A binder to this site on a putative lysozyme has to solve two chemical problems at once: covering a nonpolar patch on a helix, and suiting the acidic and basic side chains around it. The binder here is an antibody Fv. All structures and outcomes come from computational prediction, so real binding may differ.

Target: MSKYLISIEDSIKDILSTPIGSRVMLPQYGSRLFELIDRRVNDEFRADLSYFVIEAVQRWEKRVQIDEVKLISLRDHKLSFKILLTNGKEIGVEI

Starting design: VH: QVQLQESGPGLVKPSQTLSLSCTVSGGSVSESHYAWSWIRQYPGKGLEWIGYILLRTHRKYNPSLKSRITISQHTSENQFSLKLNSVTVADTAVYYCAREDLSGPGGIDDNIWGQGTMVTVSS VL: QSVLTQPPSASGSPGQSVTISCTGTSSDIGYSDSVSWYQHHPGKAPKLIISEVSKRPSGVPDRFSGSKSGNTASLTVSGLQAEDEAEYYCSSEKGFGNRVFGGGTKLTVL

The predicted pose of the binder on its target:
């Protein structure tokens, strides 16, 4: 097996679950999604969710492009959403 | 290379709706890693951010203008648009469209702006 | 009135240095890593010259530098040239993608 060919889904999940600044050797890696955990869910929240997901994934995972980001829930400090890729694949993510 | 060009009326009467379009050439308005923005500049004053659209439907607007603004993306014309309702003479400005690249490595924004279009609100 | 405060004008002679200030709140400037500076010549599109407080986009001369201290960001233009005569605007992202701008500074090269 090759450790150098992480799946697109696993790459996206790793990017999104890593707070920016938390990776010592590459502090720019990750996402700002953890800024949303204590936020009220409204249209501004949904815009910020999409912005942060696109920013992180498109910066660090170059093999795909995102077509849609859809909030599922924010409950008990867990943020759940789906990403639709332009290739038609859906990825569920929980932070 | 990508270029942005604003178009719309140069003169609008008070209480009407200002409608502007931004045409994208050399690239696609549908690419997911761009935020498509409108900014305006008052005569003799600074710049004011109006808002953006992302992923065709995700919009964020300057709170001071939010009740009057609609920003939309028009994929078939490779454009995005601004509608500003109920204009007054205070809405007289140069209007710019811009593209923000959310995927840029190293954290340096590579924003592309249009040339701007002057809109005067007068009777 | 703009949210960020800049001096309305600045001036310097060719070869000198000029610093333009941009003051806001702690949320606008103090804790923000998203401070940008734009150069604007009348009749042309604004040009991004500094992003993320101190980074220069490709093609921007190294005589343009940015910094931040407390709630004040600064643009320094060293080795002034005639072409630097322009309006300069600071900008900060306030909240998630909500940008605010300064009122602009007209730089005159004497």
């Amino acid at each position: 097996m090759s450790k150098y060919l992480i799946s697109i889904e696993d790459s996206i999940k790793d990017i999104l679950s890593t707070p920016i600044g938390s990776r010592v050797m590459l502090p720019q890696y990750g996402s700002r999604l953890f800024e949303l955990i204590d936020r009220r869910v409204n249209d501004e929240f949904r815009a910020d969710l999409s912005y942060f997901v696109i920013e992180a994934v498109q910066r660090w995972e170059k093999r795909v492009q995102i077509d849609e980001v859809k909030l599922i829930s924010l409950r008990d400090h867990k943020l759940s959403f789906k990403i639709l890729l332009t290739n038609g694949k859906e990825i569920g993510v929980e932070i | 290379q990508v270029q942005l060009q604003e178009s719309g009326p140069g003169l609008v009467k008070p209480s009407q709706t200002l409608s502007l379009s931004c045409t994208v050439s050399g690239g696609s308005v549908s690419e997911s890693h761009y935020a498509w923005s409108w900014i305006r500049q008052y005569p003799g004053k600074g710049l004011e951010w109006i808002g953006y659209i992302l992923l065709r439907t995700h919009r964020k607007y300057n709170p001071s203008l939010k009740s009057r603004i609609t920003i939309s993306q028009h994929t078939s014309e490779n454009q995005f648009s601004l509608k500003l309702n109920s204009v007054t003479v205070a809405d007289t400005a140069v209007y710019y469209c811009a593209r923000e690249d959310l995927s840029g490595p190293g954290g340096i924004d590579d924003n592309i702006w249009g040339q701007g279009t002057m809109v005067t609100v007068s009777s | 009135q703009s949210v960020l405060t800049q001096p309305p004008s600045a001036s310097g002679s060719p070869g000198q240095s000029v610093t333009i200030s941009c003051t806001g709140t702690s949320s606008d400037i103090g804790y923000s890593d998203s401070v940008s500076w734009y150069q604007h010549h009348p009749g042309k599109a604004p040009k991004l010259i500094i992003s993320e407080v101190s980074k220069r986009p490709s093609g921007v001369p190294d005589r343009f530098s940015g910094s931040k201290s407390g709630n004040t960001a600064s643009l320094t233009v060293s080795g002034l040239q005639a072409e630097d005569e322009a309006e300069y605007y600071c900008s900060s992202e306030k909240g998630f993608g909500n940008r605010v701008f300064g009122g602009g500074t007209k730089l005159t090269v004497l």

Binder residues carry H: for the heavy chain or L: for the light chain, and target residues have no prefix. Numbering is sequential along each chain. Each trial mutates the working design, the best so far, and is compared with it.

## Trial 1: H:A35L

H:A35L leaves predicted binding about the same. The alanine in CDR-H1 has no steady contact, while leucine reaches Y51. Other binder residues already cover that ring, which may be why the extra packing adds little. Alanine stays.

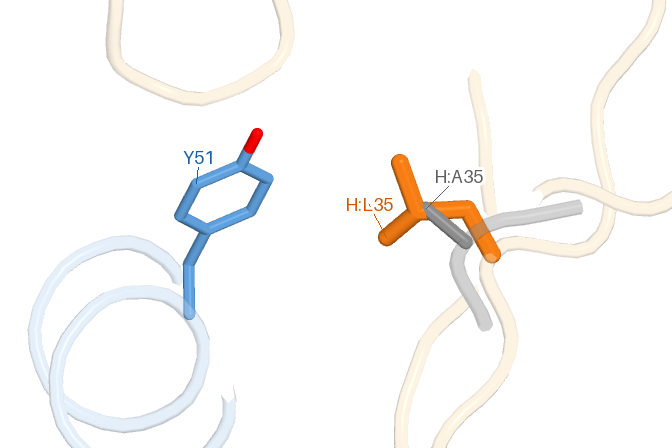
H:A35L beside Y51, with the old side chain in gray, the new one in orange and the target in blue. Throughout, dashed lines are the polar contacts of just the one model drawn; a bond that most other predictions lack is treated as absent in the text.

## Trial 2: L:S34Y

L:S34Y is predicted to improve binding. The CDR-L1 serine makes no lasting contact, but tyrosine packs against R32. Nearby, L:Y31 gains a hydrogen bond to E35, while L:F96 loses its packing on D48. An aromatic ring suits arginine's long, flat-ended side chain, which plausibly explains the gain. The mutation joins the working design.

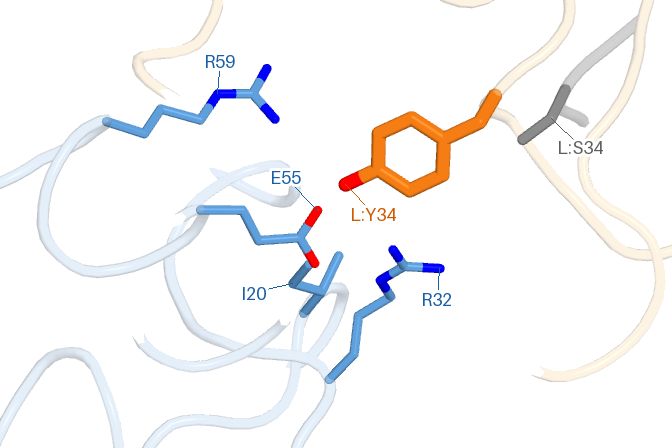
L:S34Y with target I20, R32, E55 and R59.

## Trial 3: H:R56L

With H:R56L, predicted binding is weaker. This CDR-H2 arginine holds D67 through both a salt bridge and a hydrogen bond to its backbone. Leucine's side chain can make neither and finds no steady partner. A new hydrogen bond from L:Y34 to E55 apparently fails to compensate, and arginine is retained.

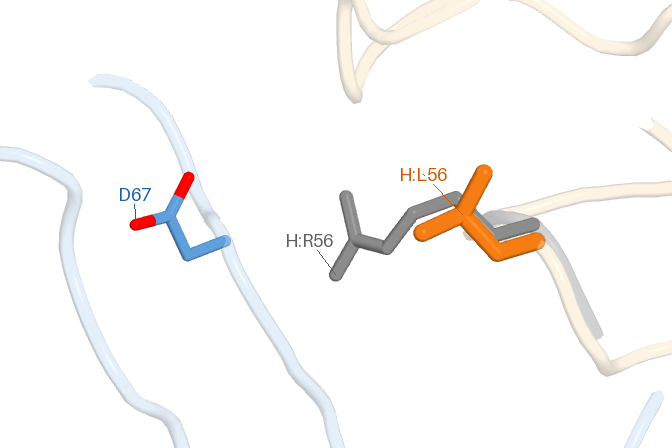
H:R56L next to target D67.

## Trial 4: H:H33Q/H:H58N/H:R59K

The triple mutant H:H33Q/H:H58N/H:R59K ranks better. In CDR-H1, H:Q33 keeps the histidine's packing on Q58 and hydrogen bond to Q65. In CDR-H2, H:N58 still packs against and hydrogen-bonds to S50, but gives up R46 and A47. H:K59 only grazes the target, as the arginine did. Elsewhere, packing is lost between H:L55 and V69 and between H:K60 and E44.

The amides preserve the histidines' hydrogen bonds, but these contacts do not explain the gain, and no single mutation can be credited. All three are carried forward.

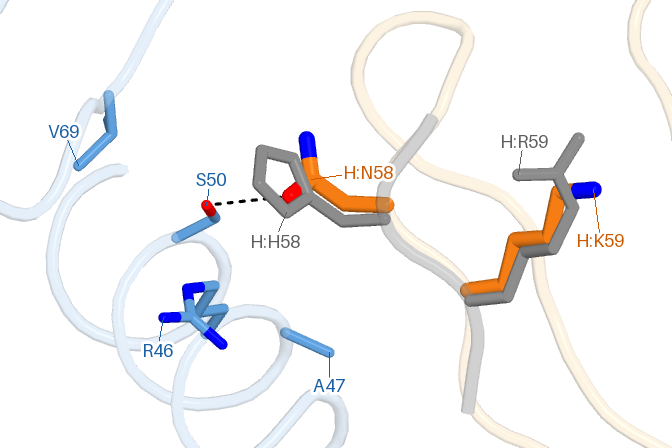
H:H58N and H:R59K with target R46, A47, S50 and V69.

## Trial 5: H:S30T/H:Q33R/H:L54I

H:S30T/H:Q33R/H:L54I is expected to be a weaker binder. CDR-H1 position H:30 makes no steady contact with either side chain. H:R33 still lies against Q58 but loses the hydrogen bond to Q65. In CDR-H2, H:I54 keeps the leucine's packing on Y51 and I54 and adds S50, while L:R99 replaces H:E100 as the hydrogen-bond partner of Y51. The lost bond to Q65 or isoleucine's different shape could be responsible. None of the three is kept.

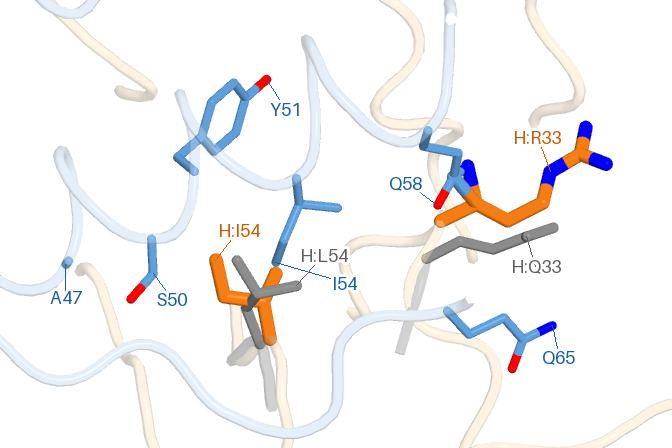
H:L54I and H:Q33R with target A47, S50, Y51, I54, Q58 and Q65.

## Trial 6: H:L55I/H:L102F

H:L55I/H:L102F ranks far worse. In the working design, H:L55 of CDR-H2 packs against I54, D67 and E68, and H:L102 of CDR-H3 against Y51 and I54. The variant cannot be placed reliably, so its contacts are unknown. Both mutations stay hydrophobic, which suggests that shape matters around I54: branching near the backbone or a bulky ring may fit poorly. Both leucines remain.

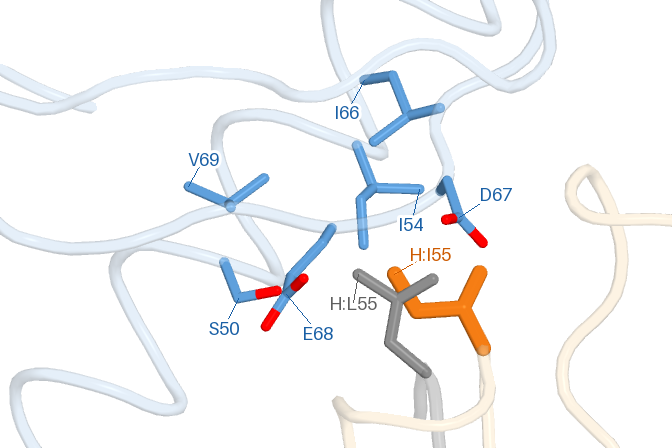
H:L55I with target S50, I54 and I66 through V69.

## Trial 7: H:P105D/L:S32N

Predicted binding is stronger with H:P105D/L:S32N. The CDR-H3 proline rests against R59, whereas aspartate forms a salt bridge with K62. In CDR-L1, asparagine brushes R32 where serine had no steady contact. H:E100 loses its hydrogen bond to Y51. Placing an acid by this basic part of the site is the likeliest benefit, although neither mutation is tried alone. Both enter the working design.

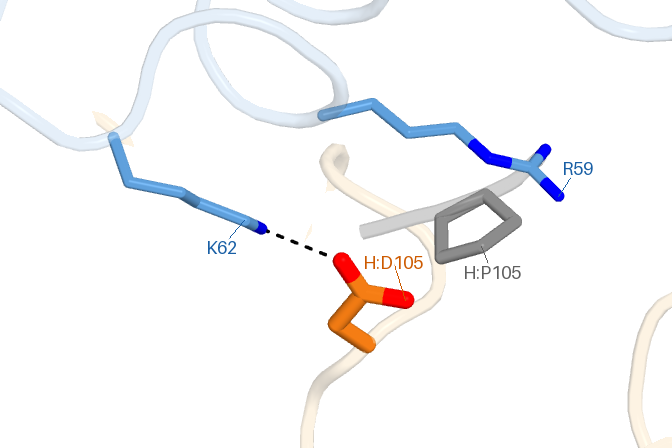
H:P105D with target R59 and K62, the old binder laid onto the new pose.

## Trial 8: L:E52D/L:F96N

L:E52D/L:F96N is predicted to impair binding severely. In CDR-L2, the shorter acid keeps its salt bridge to R59, and L:K55 is no longer close to that like charge. The bigger change is in CDR-L3, where phenylalanine packs against E35, R39, D48 and F52, but asparagine only skims E44 and D48. Losing the ring's broad contact is the probable cause, and the pair is discarded.

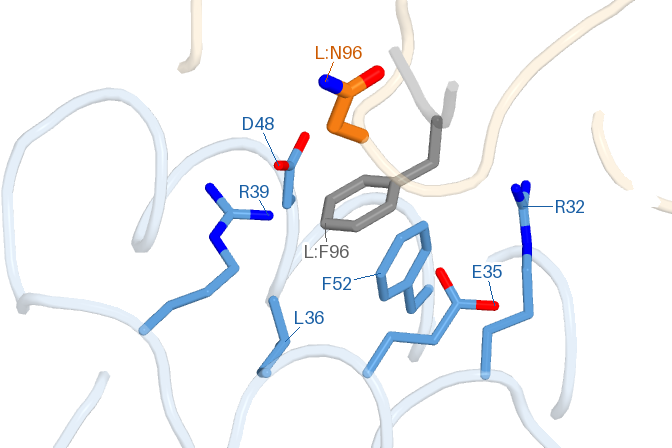
L:F96N with target R32, E35, L36, R39, D48 and F52.

## Trial 9: L:E93L/L:F96H

L:E93L/L:F96H, both in CDR-L3, gives weaker predicted binding. Leucine loses the glutamate's salt bridge to R32 and hardly reaches it. Histidine packs against and hydrogen-bonds to E35 and R39, but leaves D48 and F52. Elsewhere, H:Q33 and H:E100 regain hydrogen bonds to Q65 and Y51, and L:Y31 packs on E35. These additions seem not to repay the lost charge pair and aromatic packing, so the working design stands.

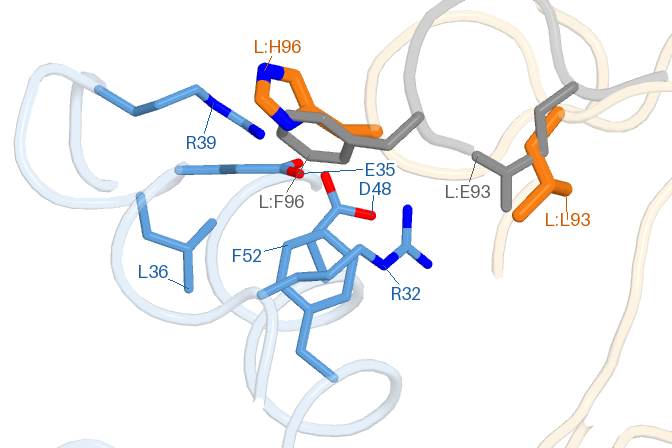
L:F96H and L:E93L with target R32, E35, L36, R39, D48 and F52.

## Trial 10: H:Q33Y

H:Q33Y ranks worse. At this stage the glutamine's only steady contact is packing on Q58. Tyrosine keeps that and adds both packing and a hydrogen bond with Q65, so the contacts do not account for the decline. Glutamine stays.

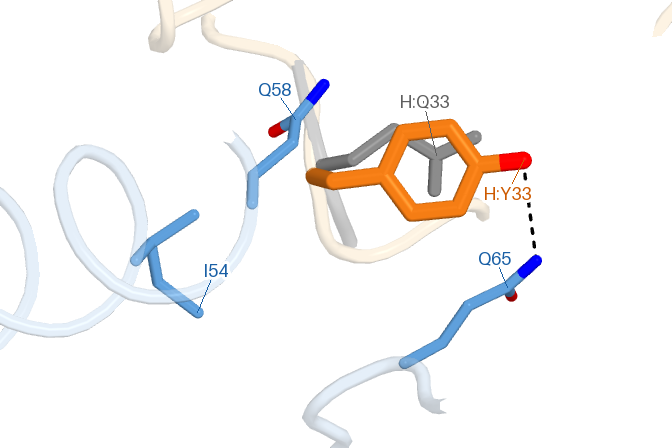
H:Q33Y with target I54, Q58 and Q65.

## Trial 11: H:L54T/H:L102F

H:L54T/H:L102F is expected to be a much weaker binder. Both leucines cover Y51 and I54, with H:L102 also reaching E55, and the variant has no dependable pose. Threonine offers less nonpolar surface, and phenylalanine may crowd the helix. H:L102F also appears in the large decline of trial 6, making it a suspect, but it is never isolated. Neither mutation is adopted.

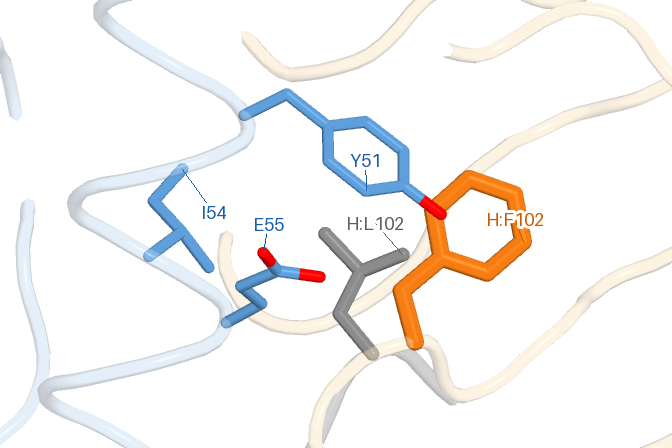
H:L102F with target Y51, I54 and E55, the variant laid onto the earlier design's pose.

## Trial 12: H:K60E

Predicted binding is far weaker with H:K60E alone. The CDR-H2 lysine packs against E44 and forms salt bridges with both E44 and D48. The variant's placement is uncertain, but reversing the charge would remove those bridges and set an acid against two others. Lysine is kept.

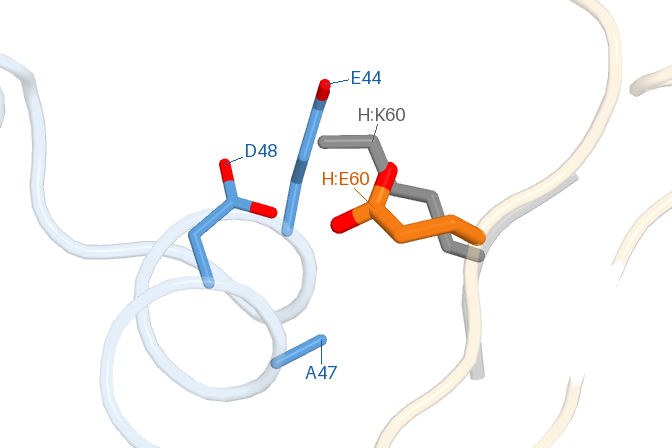
H:K60E with target E44, A47 and D48, the variant laid onto the earlier design's pose.

## Trial 13: H:L55A/H:K60N

H:L55A/H:K60N also ranks far worse, again without a trustworthy pose. Alanine is probably too short to reproduce the leucine's packing on I54 and D67, and neutral asparagine cannot form salt bridges with E44 and D48. Either loss could dominate, and both mutations are dropped.

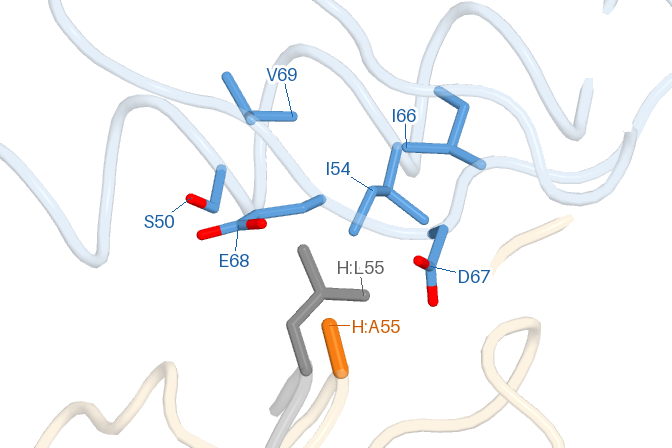
H:L55A with target S50, I54 and I66 through V69.

## Trial 14: H:Y52L

H:Y52L makes little difference to predicted binding. The CDR-H2 tyrosine packs against Y51, whereas leucine makes only glancing contact. This ring-to-ring contact therefore appears dispensable, at least with leucine in its place. The working design keeps tyrosine.

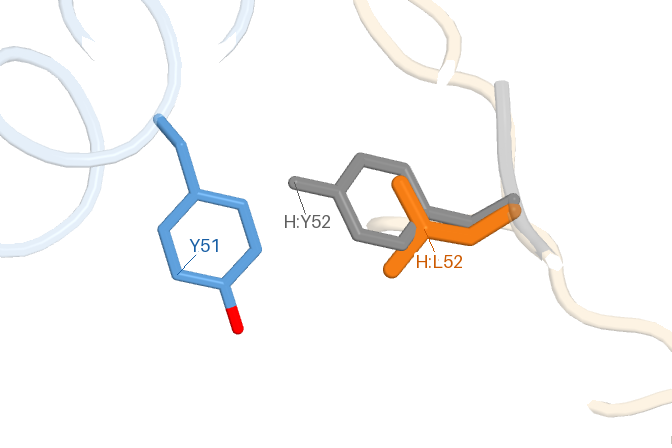
H:Y52L beside target Y51.

## Trial 15: H:S32L/H:Y52A

H:S32L/H:Y52A is predicted to impair binding greatly. The CDR-H1 serine packs against I66 and hydrogen-bonds to its backbone, while leucine, lacking a hydroxyl, just grazes Q58 and I66. H:A52 has no steady contact with Y51. H:Q33 and H:L54 lose their packing on Q58 and I54, and H:R56 its bond to the D67 backbone. New hydrogen bonds join H:S103 to K62, L:Y31 to R32 and L:Y34 to E55.

Trial 14 points suspicion toward the lost serine, but alanine removes more bulk than leucine does and could also unsettle CDR-H2. The pair is not kept.

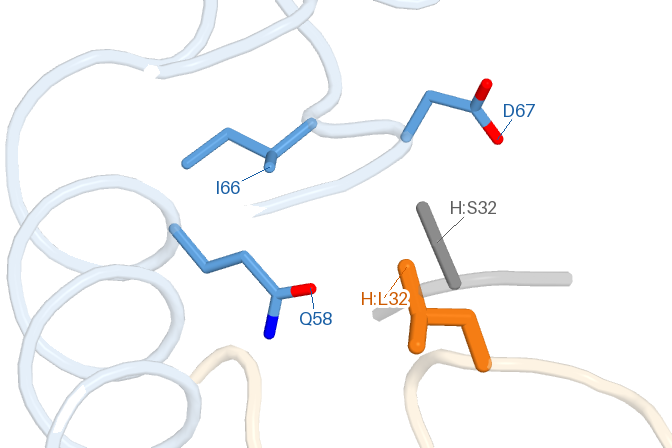
H:S32L with target Q58, I66 and D67.

## Trial 16: H:L55V/H:R56A

H:L55V/H:R56A is expected to be a far weaker binder. Valine loses I54 and scarcely reaches D67, and alanine gives up both of the arginine's bonds to D67. The decline exceeds that from replacing the arginine alone in trial 3, suggesting that H:L55 contributes too, though the replacement and background differ. Neither is retained.

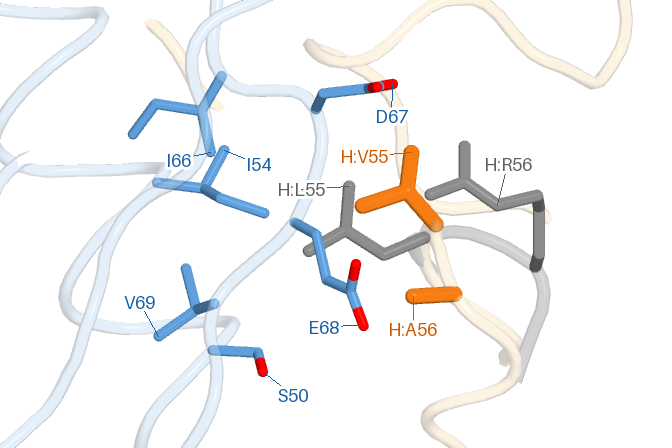
H:L55V and H:R56A with target S50, I54 and I66 through V69.

## What the target wants

The best design comes from trial 7 and ranks far better than the start, with a confidently predicted interface. It carries H:H33Q/H:H58N/H:R59K/H:P105D and L:S32N/L:S34Y.

Final design: VH: QVQLQESGPGLVKPSQTLSLSCTVSGGSVSESQYAWSWIRQYPGKGLEWIGYILLRTNKKYNPSLKSRITISQHTSENQFSLKLNSVTVADTAVYYCAREDLSGDGGIDDNIWGQGTMVTVSS VL: QSVLTQPPSASGSPGQSVTISCTGTSSDIGYNDYVSWYQHHPGKAPKLIISEVSKRPSGVPDRFSGSKSGNTASLTVSGLQAEDEAEYYCSSEKGFGNRVFGGGTKLTVL

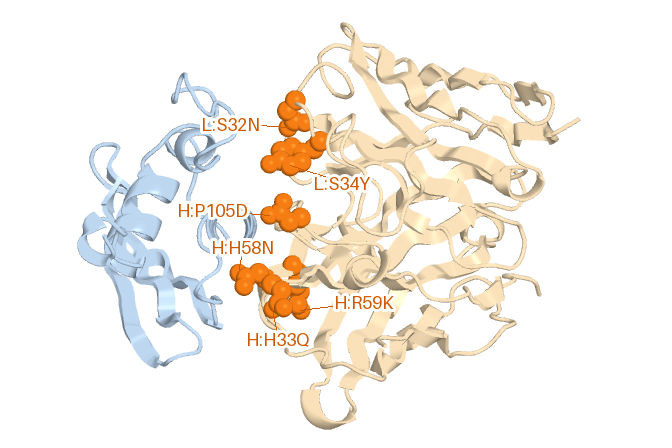
The whole final complex, with the target pale blue, the binder pale orange and side chains that differ from the start as orange spheres.

The predictions favor a nonpolar center ringed by matched charges. Leucines at H:54, H:55 and H:102 cover the patch around Y51 and I54. Every variant altering one ranks worse, though always alongside other mutations. Added packing on Y51 from H:35 brings no predicted gain, and H:52 tolerates leucine.

The clearest charge preferences are lysine at H:60, facing E44 and D48, and arginine at H:56, holding D67. Framework H:K66 also pairs with E44. Basic target residues meet acids, with less direct evidence for each: H:D105 at K62, L:E93 at R32 and L:E52 at R59.

On the light chain, the predictions favor tyrosine at L:34 against R32 and phenylalanine at L:96 reaching F52. On the heavy chain, the best design uses modest polar side chains: H:S32 at the I66 backbone, H:Q33 at Q58 and H:N58 at S50.

They disfavor an acid at H:60, loss of the arginine at H:56 and tyrosine at H:33. Reshaping the central leucines, enlarging H:S32 and making L:96 polar also look risky, even where new hydrogen bonds appear in return.